An arginine on one strand of the target, a bacterial AMIN-like domain-containing protein, stood out in the starting complex: a 65-residue minibinder packed against it, hydrogen-bonded to it and paired with its charge. All structures and effects described here were computed, not measured in experiments.

Target sequence: MRTIRLYLALLLPGACGRPAGARTAVVVQAQDTSAAFAGSMNPAHRARRATRPVILRAVRVAPHPAYDRVVFEFAGDSAPGYHVEYADRPIRRCGSGDTVSVMGTGYLVVRFEPAQMHDERGNPTVARREWTPRLRAANEIKLVCDFEGQVEWVVGLPARRRYRVLETAAPARVIVDVRHEP

Starting binder: MIKQMTQEEYEAELREVKRNILKAAKRGTLFLNGEKVTFESKEEMLEKLREVFEMDDDELEFVRQ

Computed backbone of the complex, before any changes:
Amino acid sequence: MRTIRLYLALLLPGACGRPAGARTAVVVQAQDTSAAFAGSMNPAHRARRATRPVILRAVRVAPHPAYDRVVFEFAGDSAPGYHVEYADRPIRRCGSGDTVSVMGTGYLVVRFEPAQMHDERGNPTVARREWTPRLRAANEIKLVCDFEGQVEWVVGLPARRRYRVLETAAPARVIVDVRHEP
Amino acid sequence: MIKQMTQEEYEAELREVKRNILKAAKRGTLFLNGEKVTFESKEEMLEKLREVFEMDDDELEFVRQ
């Protein structure tokens, strides 16, 4: 199994024993992060009306060089309304009110409405309710609400980071990218 | 618990998400932070896709068609 760091082939060292020179790590870092988005700490939201809750059918997370990506995939062509924002402790489950332990000091709450995590026959569509990735930003991902047309997840981070929210259709996805750096 | 992706699985997911973003931009159904992404010209669309959404030349060829 390989990592994404295969191409360190900048072994063209022809450079004579000078240190990495004035062309500095800053220039290299800027090129490495040229794909990095600026992002925001502010809430992001989009309201949606629907006659039926939109079914969440998958939650995936993957690392990228400059950010971690969390993908919420929905059945059908259109995503539900969403609200994404940082919260403080305590984080609570919507039904019981029980306090939820979440790693880190950044708690990015991702709420969907109208949404549900079961199909029309009542079968669960996303079985995994929590897990602890070993990613630079997304330390922990937990479901905190699946009740009365609201679905809410929390991403635990070491510290608050800038993020962006992308929405696509057909297929319906809400994508939360969280930067590794402040 | 998150399974560590194989390199192949990672690359496939990356391609799929990028393709969906490209389709959404071309169709006028892409939203960023709750706001619809719009373009005044095809040139502006290609520029934004390259710079803001991290598309390379091969990925942008899909949009040029």
């Amino acid at each position: 199994m390989r990592t994404i760091r295969l191409y360190l082939a900048l072994l063209l060292p022809g450079a004579c024993g000078r240190p990495a020179g004035a062309r500095t790590a800053v220039v290299v870092q800027a090129q490495d992060t040229s794909a990095a988005f600026a992002g925001s700490m502010n809430p992001a939201h989009r309201a949606r009306r629907a006659t039926r809750p939109v079914i969440l059918r998958a939650v995936r997370v993957a690392p990228h060089p400059a950010y971690d990506r969390v993908v919420f995939e929905f059945a059908g062509d259109s995503a539900p309304g969403y609200h994404v924002e940082y919260a403080d402790r305590p984080i609570r489950r919507c039904g019981s009110g029980d306090t939820v332990s979440v790693m880190g000091t950044g708690y990015l709450v991702v709420r969907f409405e109208p949404a549900q995590m079961h199909d029309e026959r009542g079968n669960p569509t996303v079985a995994r309710r929590e897990w602890t990735p070993r990613l630079r930003a997304a330390n922990e991902i937990k479901l905190v609400c699946d009740f009365e047309g609201q679905v809410e997840w929390v991403v635990g981070l070491p510290a608050r980071r800038r993020y962006r929210v992308l929405e696509t259709a057909a297929p319906a996805r809400v994508i939360v990218d969280v930067r590794h750096e402040p | 618990m998150i399974k560590q992706m194989t390199q192949e699985e990672y690359e496939a997911e990356l391609r799929e998400v990028k393709r969906n973003i490209l389709k959404a931009a071309k169709r006028g159904t892409l939203f960023l932070n709750g706001e619809k992404v719009t373009f005044e010209s095809k040139e502006e669309m290609l520029e934004k896709l390259r710079e803001v959404f991290e598309m390379d030349d091969d990925e942008l060829e899909f949009v040029r068609q």

That arginine was R164. Each design made swaps in the reference, the best binder so far, and was compared with it.

The first design combined I2→M, N33→I and E54→D. In the binder, I2 had packed on the target's V61, N33 had hydrogen-bonded to the backbone of V165, and E54 had formed the salt bridge with R164. With these swaps, predicted binding went down sharply. No reliable pose emerged; the shorter aspartate may have struggled to reach R164, but no swap could be singled out.

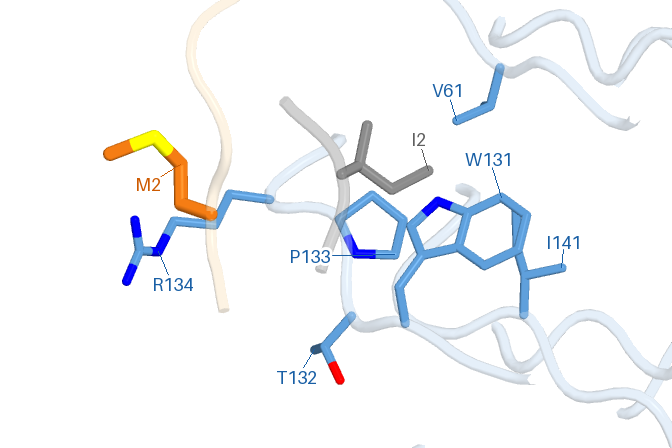
I2→M on the earlier pose near target V61 and W131, with the old side chain gray, the new one orange and target residues blue. Dashes in these pictures mark polar contacts in a single prediction; the text goes by what most predictions agree on, which may be fewer bonds.

R27→K changed a first-helix residue that had grazed the target's A169 and A170. When it was introduced, modelled binding weakened. The lysine made no lasting contact, the binder shifted, and its Y10 lost a hydrogen bond to the backbone of target P63. Even a marginal arginine may have helped position the helix.

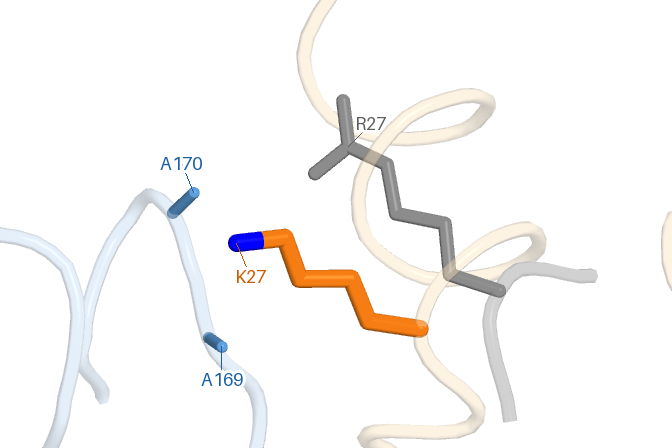
R27→K beside target A169 and A170.

I21→K replaced a first-helix residue lying lightly against the target's R69, L166 and T168. Predicted binding with this swap worsened greatly. The binder found no dependable placement, perhaps because a positive charge suited neither the greasy L166 nor the positive R69.

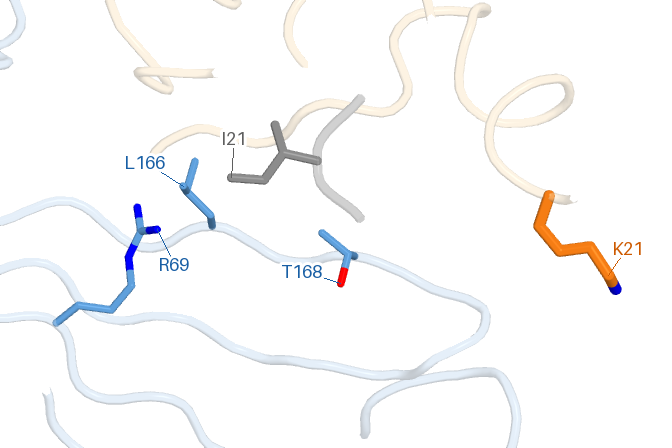
I21→K on the earlier pose, with target R69, L166 and T168.

Q7→T, E11→V and A24→G all fell in the first helix, where only A24 of the three had a steady contact, with target T168. Together they sent predicted binding far down. The pose became uncertain. Glycine and β-branched residues favor helices poorly, so the helix itself may have suffered.

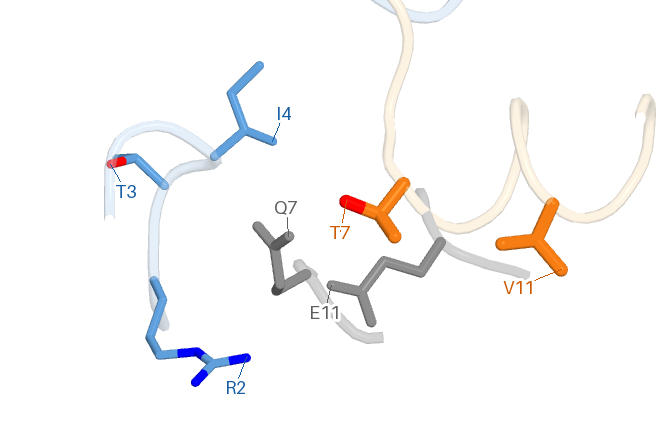
Q7→T and E11→V on the earlier pose, with target R2, T3 and I4.

Next came I2→M, Y10→R and F31→I. Besides I2's contact with target V61, the binder's Y10 had engaged A62 and P63, while its F31 had packed on R46 and E167 and paired backbones with the latter. Once these swaps were introduced, computed binding weakened severely. With no trustworthy pose, the cause stayed open.

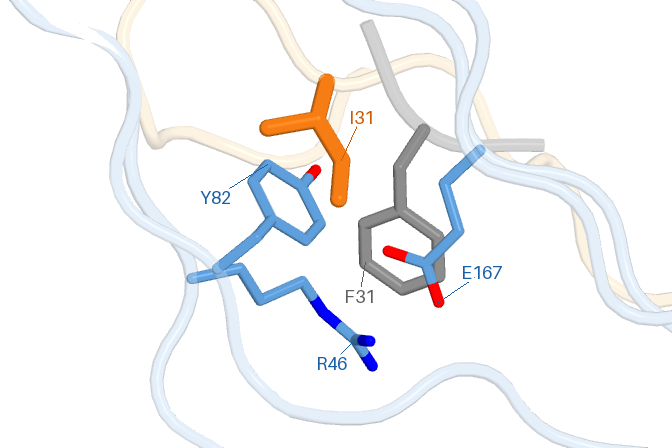
F31→I on the earlier pose, with target R46, Y82 and E167.

Another design carried N20→Q, K36→V and E51→D. N20 had rested on the target's T168 and P171; the other two had no steady partner. Predicted binding with this set improved greatly, and it became the reference. Q20 stayed on T168 and hydrogen-bonded to the backbone of A169, plausibly through its longer reach. The binder also shifted, its M1 gaining backbone hydrogen bonds to target R57, V59 and T125, while Y10 lost its bond to P63 and V17 and A24 left R69 and T168, respectively. The credit belonged to the swaps as a group.

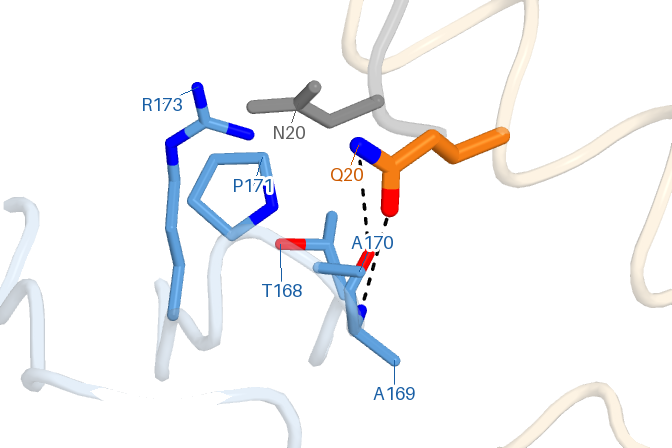
N20→Q beside target T168, A169 and P171.

Q20→I, L32→D and V52→T followed. Q20 had held the target's T168 and A169, L32 had packed on R164, and V52's backbone had bonded to that arginine. Making these swaps drove predicted binding steeply down. T52 kept its bond, but I20 could not bond to A169 and D32 only skimmed R164. The binder's K3 also left target R60, and its E13 lost a salt bridge with R173. The combined loss of packing and polar contacts was the likely cause.

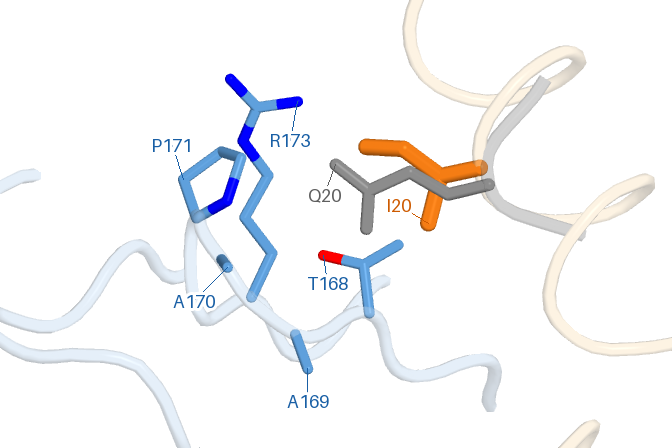
Q20→I beside target T168, A169 and P171.

I2→M was then tried alone. In this reference, I2 sat in the binder's first strand against the target's V59, R128 and W131. With methionine introduced, modelled binding weakened greatly. No convincing pose remained to explain why.

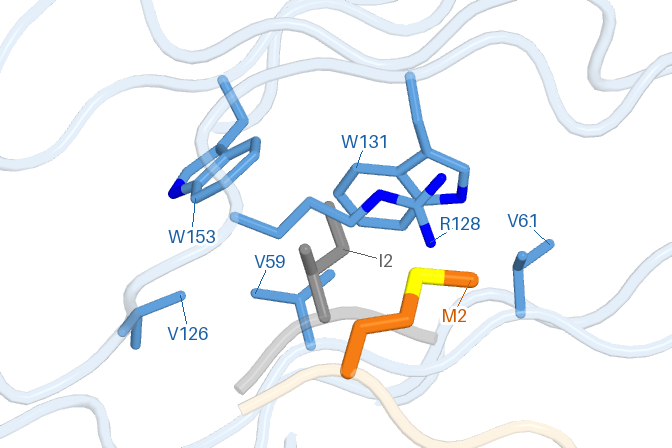
I2→M on the earlier pose, with target V59, R128 and W131.

I2→S, Q7→W and E54→K altered that same strand position, a helix residue without steady contact, and the salt-bridge partner of target R164. Predicted binding with them worsened drastically. The binder could not be placed with confidence. Serine offered little nonpolar surface and lysine would face a like charge, either of which could have contributed.

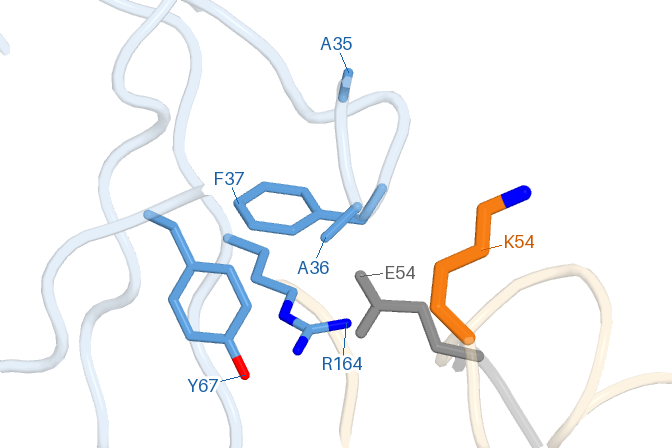
E54→K on the earlier pose, with target F37, Y67 and R164.

Q4→F, L14→I and L32→Y came together. Q4 had packed on the target's V61 and W131, L14 had brushed R69, and L32 had leaned on R164. These swaps took predicted binding far down. Yet F4 additionally reached target P133 and L135, Y32 added L166, and the binder's M5 gained V61. Meanwhile its E13 stopped packing on target R173 and its E16 lost the salt bridge there, suggesting that extra bulk did not compensate for a loosened helix.

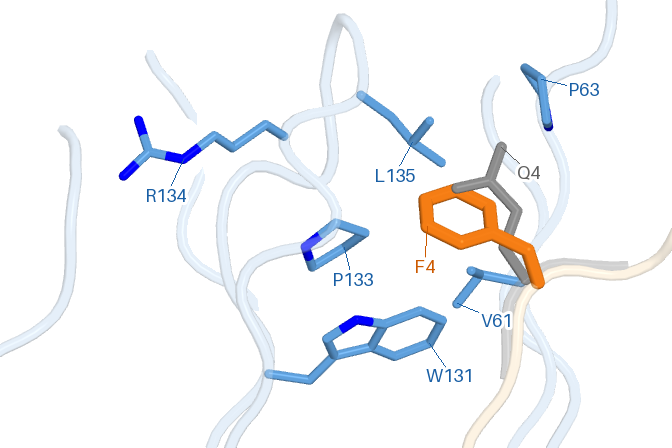
Q4→F near target V61, W131, P133 and L135.

V52→E changed a second-helix residue whose backbone had hydrogen-bonded to target R164. When it was introduced, predicted binding improved, and this design became the reference. The backbone bond persisted and nothing new appeared, so the contacts did not explain the gain. An extra negative charge may have suited this arginine-rich surface.

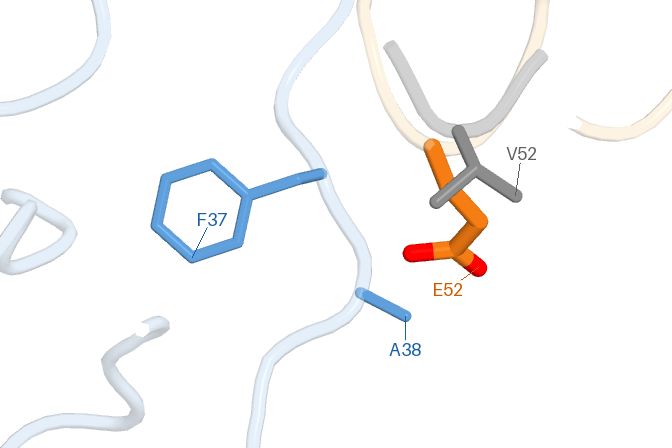
V52→E near target F37 and A38.

The next design joined I2→M, K3→I and I21→T. I2 had occupied the patch at target W131, K3 had packed on R60 and paired backbones with V59 and V61, and I21 had grazed L166. Modelled binding with these swaps worsened greatly. The binder docked differently: M2 and T21 had no steady contacts, and I3 lay against target L166 and E167. Losing the original strand pairing probably mattered.

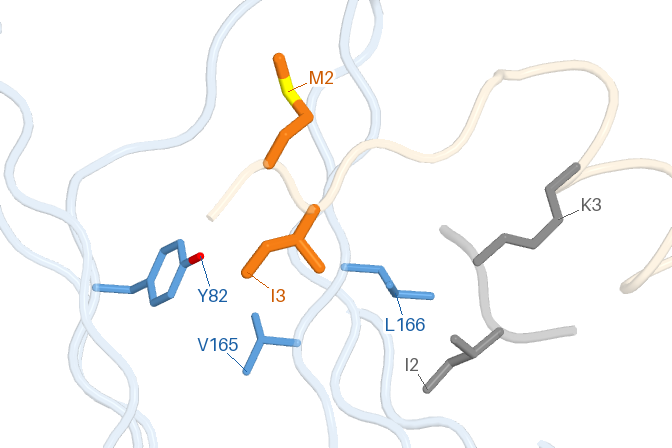
K3→I and I2→M, with the old binder laid onto the new pose near target Y82, V165 and L166.

I2→M was tried alone again, now with E52 present, at the spot against target V59, R128 and W131. This time predicted binding stayed put, and the swap was not kept. M2 retained those partners and added V126 and W153. Methionine could therefore fit, and its earlier cost seemed to depend on the rest of the binder or on uncertainty in the prediction.

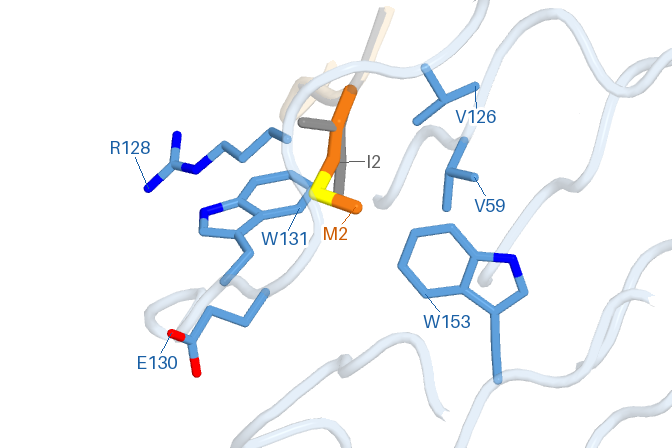
I2→M among target V59, V126, R128, W131 and W153.

F31→I was also tested alone, in the loop where F31 had packed on the target's R46 and E167. With it introduced, computed binding stayed about the same, and the reference stood. I31 kept both partners, while the binder's G34 gained a hydrogen bond to target R46 and its E52 one to A38. An aromatic ring appeared dispensable here.

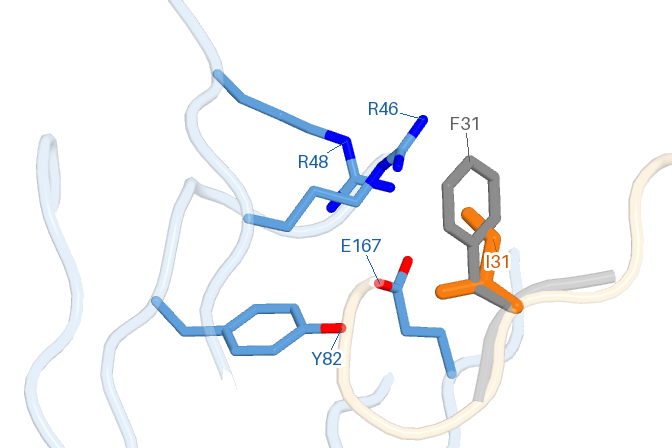
F31→I near target R46, Y82 and E167.

E13→L, E16→D and N33→Y came next. E13 had formed salt bridges with the target's R60 and R173, despite sitting near E73; E16 had also paired with R173, and N33 had bonded to the backbone of V165. Predicted binding with this trio worsened sharply. No credible pose emerged. Removing one acid, shortening another and crowding the loop were all plausible causes.

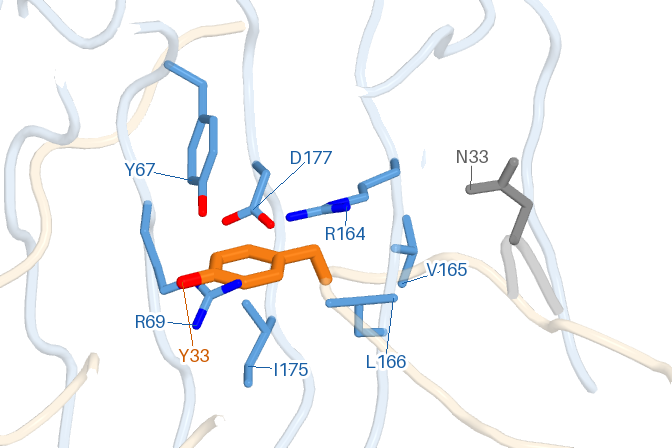
N33→Y on the earlier pose, with target Y67, R164 and V165.

D51→H changed a second-helix residue that had just reached target F37. After this swap predicted binding held, and the reference was retained. H51 only brushed the target's A36 and F37, probably too peripheral a contact to matter.

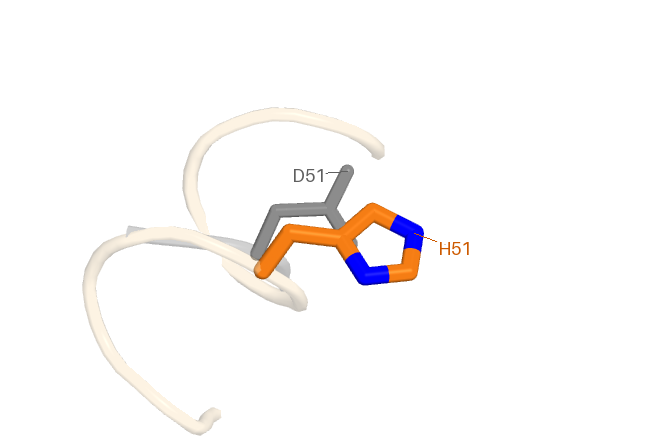
D51→H, with no target residue close enough to be drawn.

The best design overall carried N20→Q, K36→V, E51→D and V52→E. It had a confidently modelled interface and was predicted to bind far better than the start.

Final binder: MIKQMTQEEYEAELREVKRQILKAAKRGTLFLNGEVVTFESKEEMLEKLRDEFEMDDDELEFVRQ

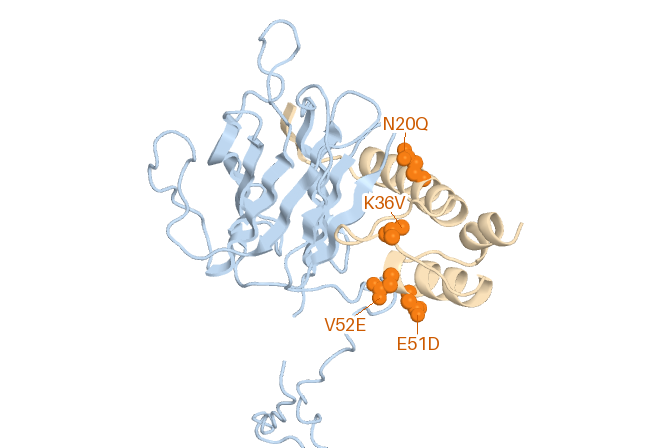
The final complex, with the target pale blue, the binder pale orange and side chains that differ from the start as orange spheres.

The predictions favored a binder whose first strand, through M1, K3 and M5, paired backbones with the target around R57 to V61, with a sizeable nonpolar residue at position 2 against target W131. Along the first helix they favored Y10 on target A62 and H64, glutamates at 13 and 16 facing R173, nonpolar V17 against T168 and I175, and glutamine at 20 reaching the backbone of A169. In the loop, phenylalanine or isoleucine served at 31, and N33 bonded to target V165. Around target R164, the preferred arrangement had L32 for packing, E52 for a backbone bond and added negative charge, and E54 for the salt bridge, with F53 on L166 nearby.

The clearest swaps to avoid were lysine at 21 and at 27, while methionine at 2 was at best neutral. Removing or shortening the arginine-facing glutamates, introducing poor helix formers, and adding aromatic bulk at 4, 32 or 33 also looked unfavorable, although those changes were only tested in combinations.